The target is the SseB protein N-terminal domain-containing protein from Kineococcus.

Target sequence: MFAPVVAELGELDADGGDKSADMALALLTRPDGRRGLPLFTDLAALAAWRPDARPVPVPAEQAALSGVQEECDVLVLDPAGPVRFVVRRSAFWSLARGTAWVPAALDPAVAEAVRAAADGFDVVRGTRCEPGRGAELRVVLGLAPGLTREAVDEVLRGVGERLATGVVAERAESVEFRVLPA

Starting minibinder: MFKENDEAIMLIDLKKGVALKEYISNGGTLTEAKAYKLDEKKKFKEIPGKKFKSREEALEEFEKLKNQ

Modelled complex:
Amino acid sequence: MFAPVVAELGELDADGGDKSADMALALLTRPDGRRGLPLFTDLAALAAWRPDARPVPVPAEQAALSGVQEECDVLVLDPAGPVRFVVRRSAFWSLARGTAWVPAALDPAVAEAVRAAADGFDVVRGTRCEPGRGAELRVVLGLAPGLTREAVDEVLRGVGERLATGVVAERAESVEFRVLPA
Amino acid sequence: MFKENDEAIMLIDLKKGVALKEYISNGGTLTEAKAYKLDEKKKFKEIPGKKFKSREEALEEFEKLKNQ
């Protein structure tokens, strides 16, 4: 794969910034501020996207590490081509570490984090992780019967807040909760 | 009261820090929904003034929140 490198001319930032005048990865930036690392399968694909970019051959693991270091949300393969492929941030760590990628719903570390987040709530009698239909990860919570809606609200918010940091937030971008009586 | 045949569903976009929680009665009717924004301390704060007449309306609002 080829990474696109461009000269960063005119940057005079004093933040230790002699490296900021060097060559840098060309990134995709959406209007909402989300960043993507573009990668290319061949030189023609890169030239079609940005002809002034220097192609740098990179292995997949190094590309993923660069995406993590640049705080990218996605890697986008051949963004100007008729067929593009998008790698979500949840897969970056597996690629960067050279480990097999596992969906968040099948990831044992995600399952343990979900269980740990729920352990703070005695009314949660069980947890299960499944692939989501509209989200990447479905978390099924078995709750004690007889709860008020306010009590269910507190559990959902509390568990959700605990999942918003750590391995679940790193490996899944979206979560849906489903509540079942236990 | 949360009854046996009711559903409680919470959708969370962790990147945008927004959530939608729904209560759905037996038969599929939305009975309550709330939208949330995650603050800097990683606590969900309810977005006030959101009212929803149907699941479709609530899900449309969630999509708008995700795209802000």

Every structure here is computed rather than measured, so read each effect on binding as a prediction.

Does G17K favour or disfavour binding to the target?

Prediction: It does neither. Position 17 lies in the binder's second strand, where neither glycine nor lysine keeps a steady contact with the target. The starting design remains the template, meaning the best design so far, on which each variant is built.

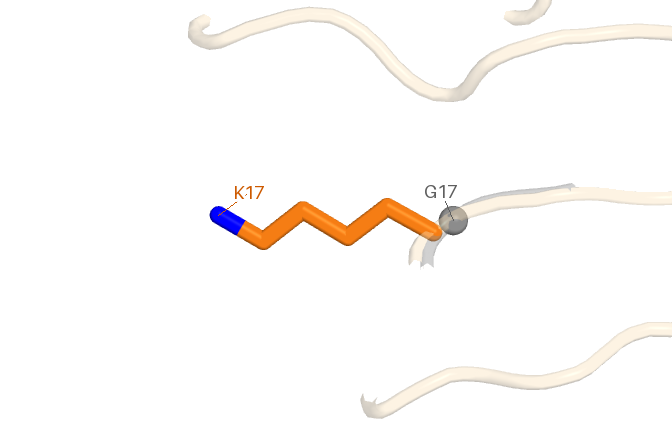
G17K, with the old side chain gray and the new one orange; target residues, blue in close-ups, are too distant to appear here. Throughout, dashed lines are the polar contacts of just the one model drawn; a bond that most other predictions lack is treated as absent in the text.

Can I order M1S+F2K without worrying about losing binding?

Prediction: Yes, binding should improve. In the binder's opening loop, M1 rests against target G146 and T148, while F2 touches target V152 and V179 and makes a backbone hydrogen bond with L147. Neither replacement holds a steady contact, but binder K3 and D6 now engage target R149, the latter through a salt bridge. The loop may settle better this way, though neither edit can be credited alone. Both enter the template.

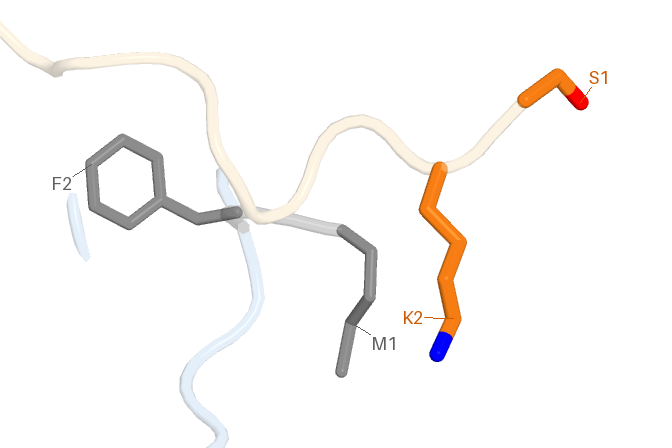
M1S+F2K, with the old binder laid onto the new pose and no target residue near enough to draw.

Is K15Y a better binder, a worse binder, or equivalent?

Prediction: A better binder. In the template, this loop lysine only grazes target R89 and E173. Tyrosine lies against target R34, and binder K16 gains a hydrogen bond to the backbone of target D32. An aromatic ring plausibly suits these arginine surroundings better than another positive charge. K15Y is carried forward.

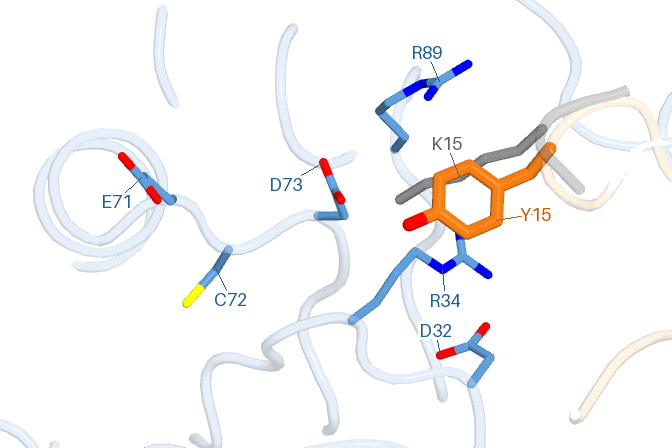
K15Y beside target D32, R34, D73 and R89.

Does L14G help or hinder binding?

Prediction: It hinders binding greatly. From its loop, L14 nestles among target A164, V168, A169 and V175 and forms a backbone hydrogen bond with E173. Glycine merely brushes A164 and E173, probably leaving a hydrophobic patch unfilled and the loop looser. The template keeps leucine.

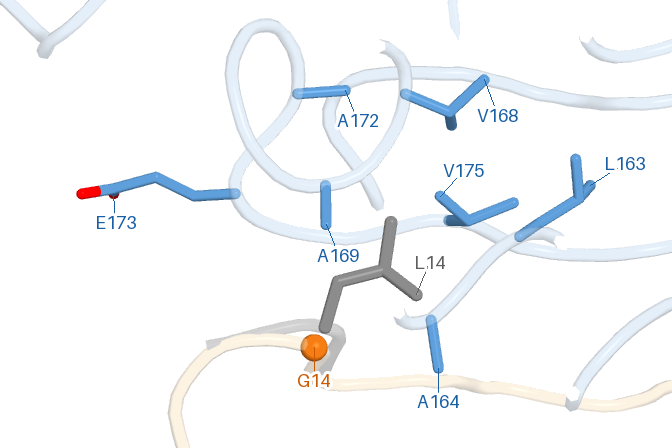
L14G among target A164, V168, A169, E173 and V175.

Can I order K16N+F44W and expect to keep binding?

Prediction: No, binding likely drops sharply. Binder loop position 16 trades its contact with target D32 for a hydrogen bond to R34. In the fourth strand, tryptophan retains the contacts of F44 with target R157, G160 and E161 and adds a hydrogen bond to the G160 backbone. These contacts do not explain the loss, and neither edit can be singled out. Both are dropped.

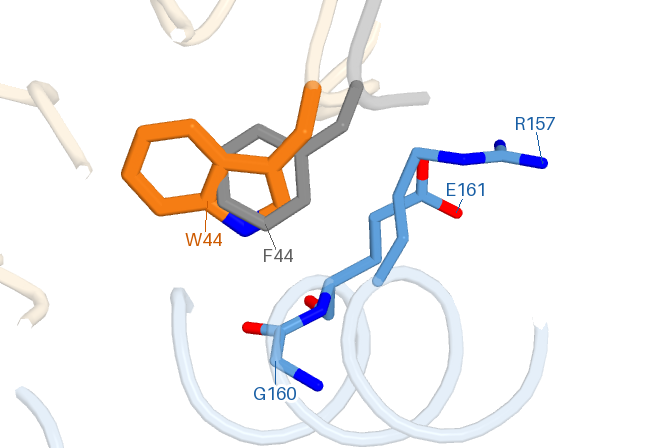
F44W against target R157, G160 and E161.

How does L38Q compare with the template: better, worse, or equivalent?

Prediction: A much worse binder. L38, in the third strand, only skims target E161 and A164, yet with glutamine the binder cannot be placed reliably on the target. Perhaps the leucine supports the binder's own fold. It stays.

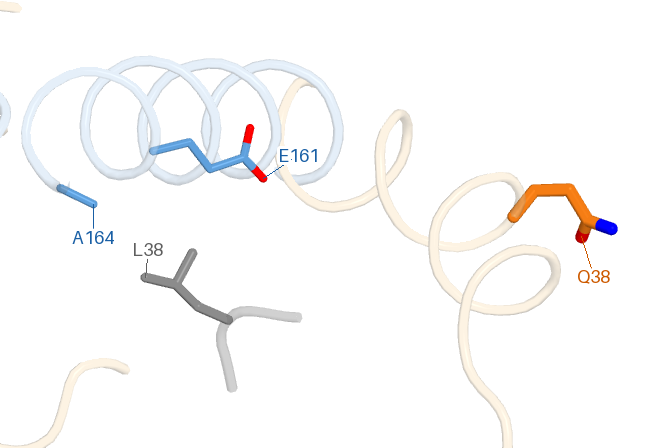
L38Q laid onto the earlier pose, near target E161 and A164.

Does A8R favour or disfavour binding?

Prediction: It strongly disfavours binding. A8, in the first strand, sits against target V179. Arginine contacts target V152 instead, and the salt bridges from binder D6 and E7 to target R149 and R178 disappear. A long, positive side chain may crowd this spot and disturb the neighbouring charge pairs. Alanine is retained.

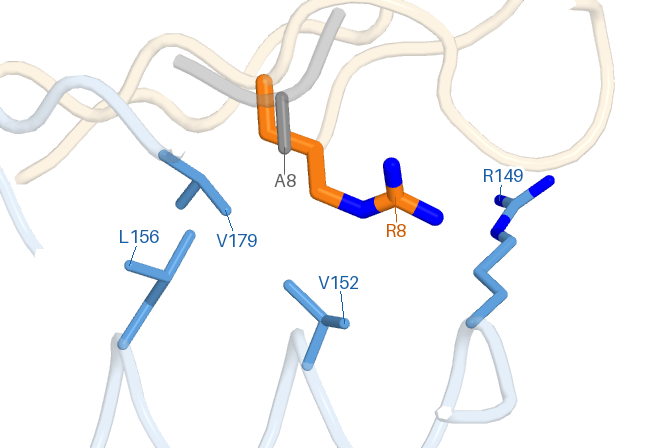
A8R with target R149, V152, L156 and V179.

Can I order D13H without sacrificing binding?

Prediction: No, expect a large drop. This first-strand aspartate hardly reaches target E173, and histidine hardly reaches V175 and E176. The pose shifts, however, and binder D6 and E7 lose their salt bridges, which suggests that position 13 matters indirectly. The template is unchanged.

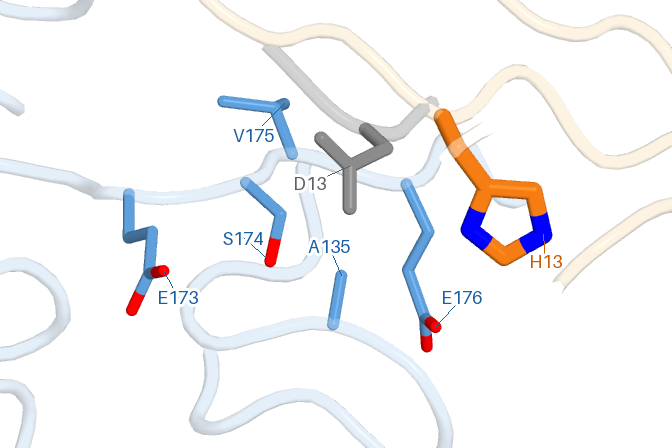
D13H alongside target E173, S174, V175 and E176.

Is Y36D better, worse, or equivalent?

Prediction: A far worse binder. Y36, in the third strand, leans on R157 of the target's helix. Aspartate might seem a natural partner for arginine, but no dependable bound arrangement emerges. The ring may be needed for packing, against the target or within the binder. The edit is discarded.

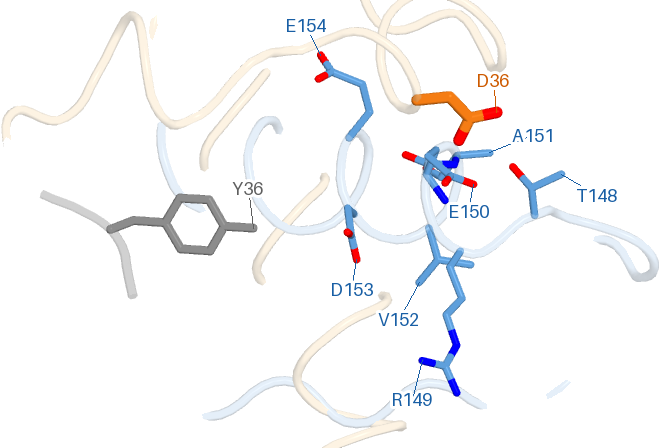
Y36D laid onto the earlier pose, with target residues including R149, E150, D153 and E154.

Does L14Y work for or against binding?

Prediction: It favours binding. Tyrosine preserves leucine's contacts with target A164, A169 and V175 and the backbone bond with E173. It gives up V168, reaches L163 and hydrogen-bonds to the target backbone at G160. Binder E4 also gains a backbone bond with target L147, while binder K16 lets go of target D32. The ring appears to fill the patch that glycine left empty while adding a polar anchor. L14Y joins the template.

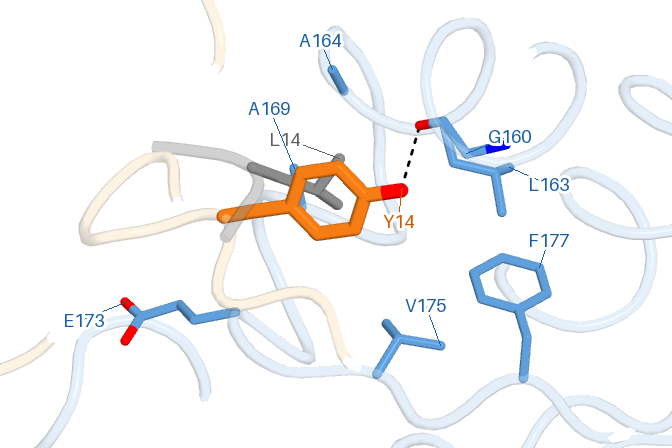
L14Y among target G160, L163, A164, A169, E173 and V175.

Can I order K21I+K43A without worrying about binding?

Prediction: Yes, binding should hold steady. In the second strand, isoleucine maintains the packing of K21 against target D153 and L156 but loses the salt bridge to D153. In the fourth, alanine gives up the bridge from K43 to target E161. Binder K34 now pairs with target D153, which may compensate. With no clear gain, the template stands.

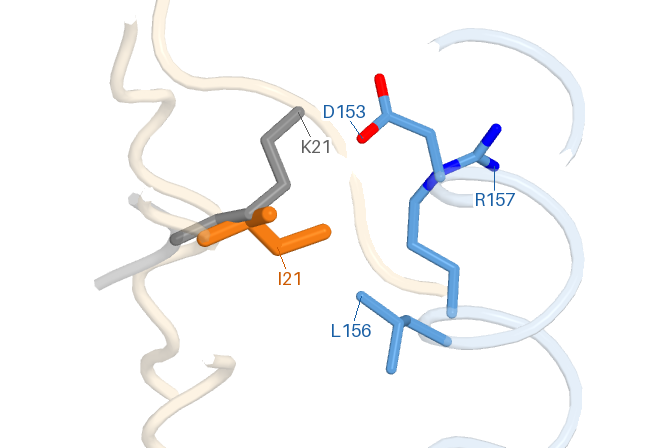
K21I beside target D153, L156 and R157.

How does K3Q fare: better, worse, or equivalent?

Prediction: Equivalent. Lysine and glutamine both touch target G146 from the binder's opening loop, so the charge here seems dispensable. The template keeps K3.

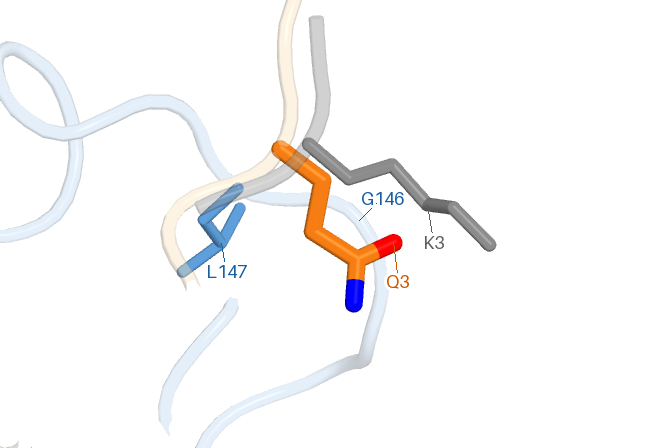
K3Q near target G146 and L147.

Does Y23F favour or disfavour binding?

Prediction: It heavily disfavours binding. Y23, in the second strand, lies against target R149, V152 and D153, hydrogen-bonding to D153 and the R149 backbone. Phenylalanine lacks only the hydroxyl, yet the variant finds no convincing position on the target. This points to those hydrogen bonds as important, and tyrosine stays.

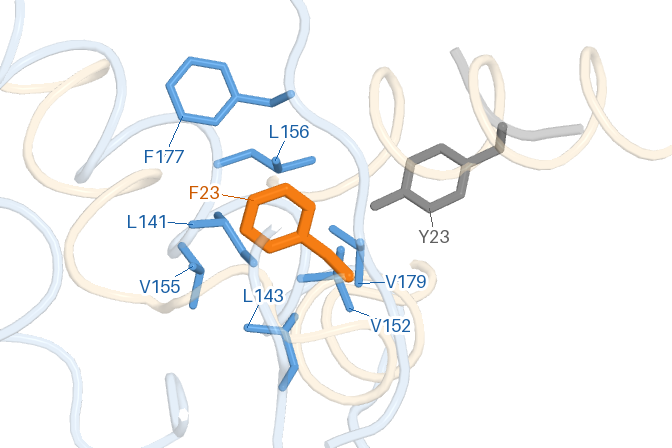
Y23F laid onto the earlier pose, with target residues including V152, L156, F177 and V179.

Can I order Y14R without losing binding?

Prediction: No, binding likely falls steeply. Arginine keeps the loop's backbone bond with target E173 and its contact with A169, but loses tyrosine's other packing and the bond to G160. It also brings a positive charge close to target R89. Taken with glycine, leucine and tyrosine, this suggests that the site needs uncharged, largely hydrophobic bulk. Y14 remains.

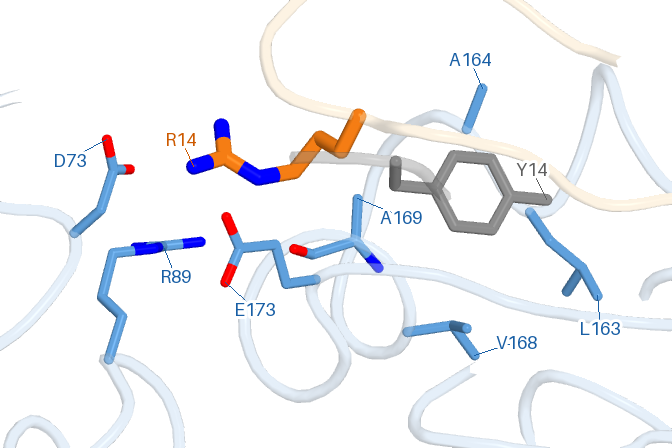
Y14R with target R89, L163, A164, A169 and E173.

Is T31Q+K42Y a better binder, a worse binder, or equivalent?

Prediction: A much worse binder. T31, in the third strand, hydrogen-bonds to target R149, and K42, in the fourth, rests on target A164 and T165. With both replaced, the binder's placement becomes uncertain. Either edit or the combination could be responsible, and neither is kept.

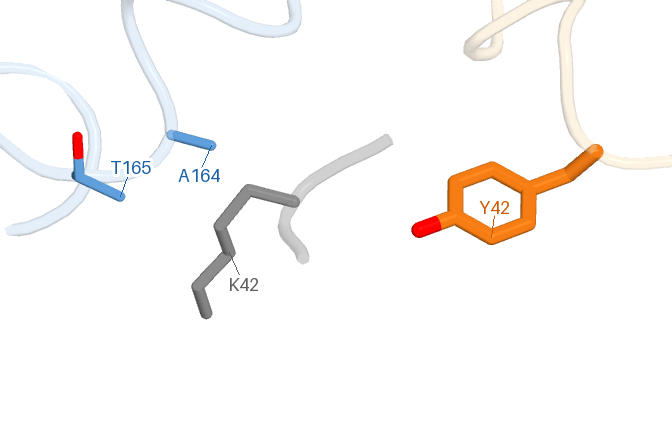
K42Y laid onto the earlier pose, beside target A164 and T165.

Does K21L help or hinder binding?

Prediction: It does neither. Leucine still touches target D153 but loses lysine's salt bridge and its contact with target L156. As in the isoleucine variant, binder K34 pairs with D153, so the charge at position 21 looks replaceable. The template does not change.

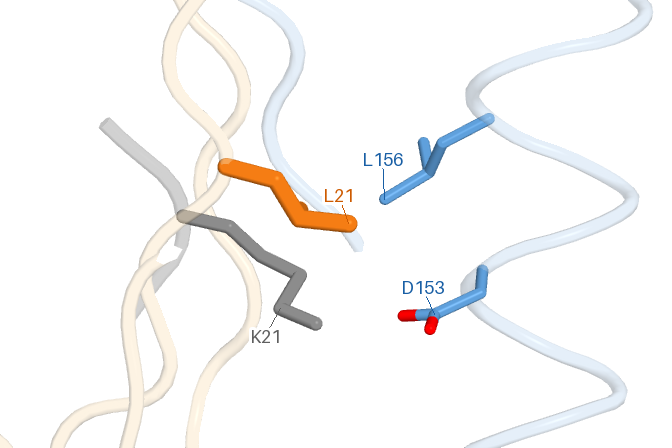
K21L next to target D153 and L156.

Can I order F44L and expect to keep binding?

Prediction: Yes, binding should stay about level. Leucine loses the ring's contact with target G160 but retains the packing on R157 and E161 and the hydrogen bond from its own backbone to E161. A smaller hydrophobic side chain apparently suffices in this part of the fourth strand. The template keeps F44.

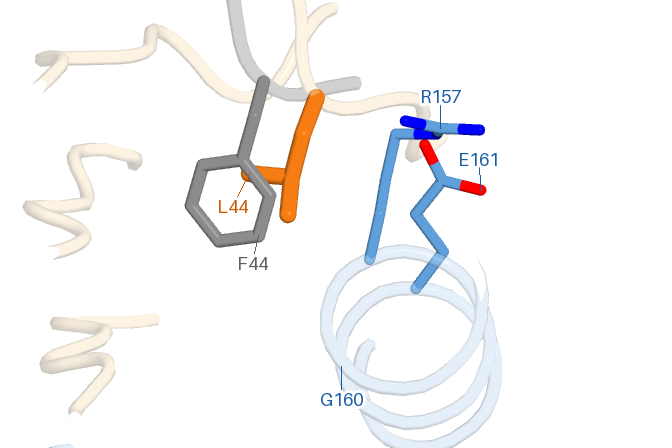
F44L against target R157, G160 and E161.

The best design overall is M1S+F2K+L14Y+K15Y. It is predicted to bind far better than the starting design, and its interface is modelled with confidence.

Final sequence: SKKENDEAIMLIDYYKGVALKEYISNGGTLTEAKAYKLDEKKKFKEIPGKKFKSREEALEEFEKLKNQ

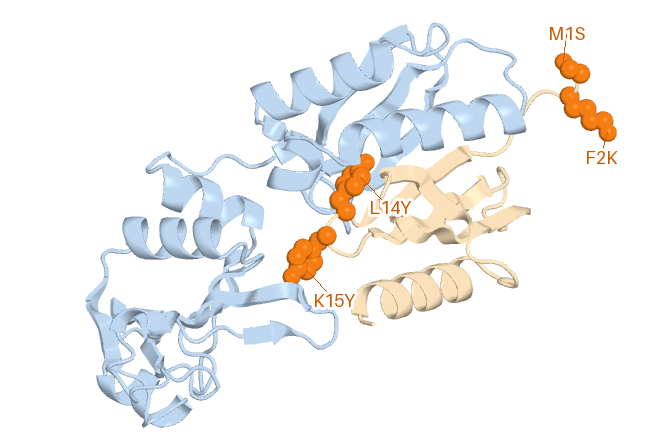
The final complex, with the target pale blue, the binder pale orange and the side chains that differ from the start as orange spheres.

What, then, does this target want from a binder? The predictions favour a first strand that pairs with the target's own, with binder M10 and I12 making backbone bonds to target F177 and V175. Nearby, they favour a small residue at binder position 8 and acidic D6 and E7 facing target R149 and R178. In the following loop, position 14 does best with a bulky, uncharged side chain, especially tyrosine, and position 15 with tyrosine against target R34. At the binder's tip, serine and lysine together outperform methionine and phenylalanine.

Along the target's helix, the predictions favour binder Y23 with its hydroxyl intact and phenylalanine or leucine at position 44. Binder positions 3, 17, 21 and 43 tolerate the edits tried. Avoid glycine or arginine at 14, arginine at 8, and the pairs K16N+F44W and T31Q+K42Y. Keep binder D13, Y36 and L38 as well: their contacts with the target look modest, but the replacement tried at each brings a large predicted loss.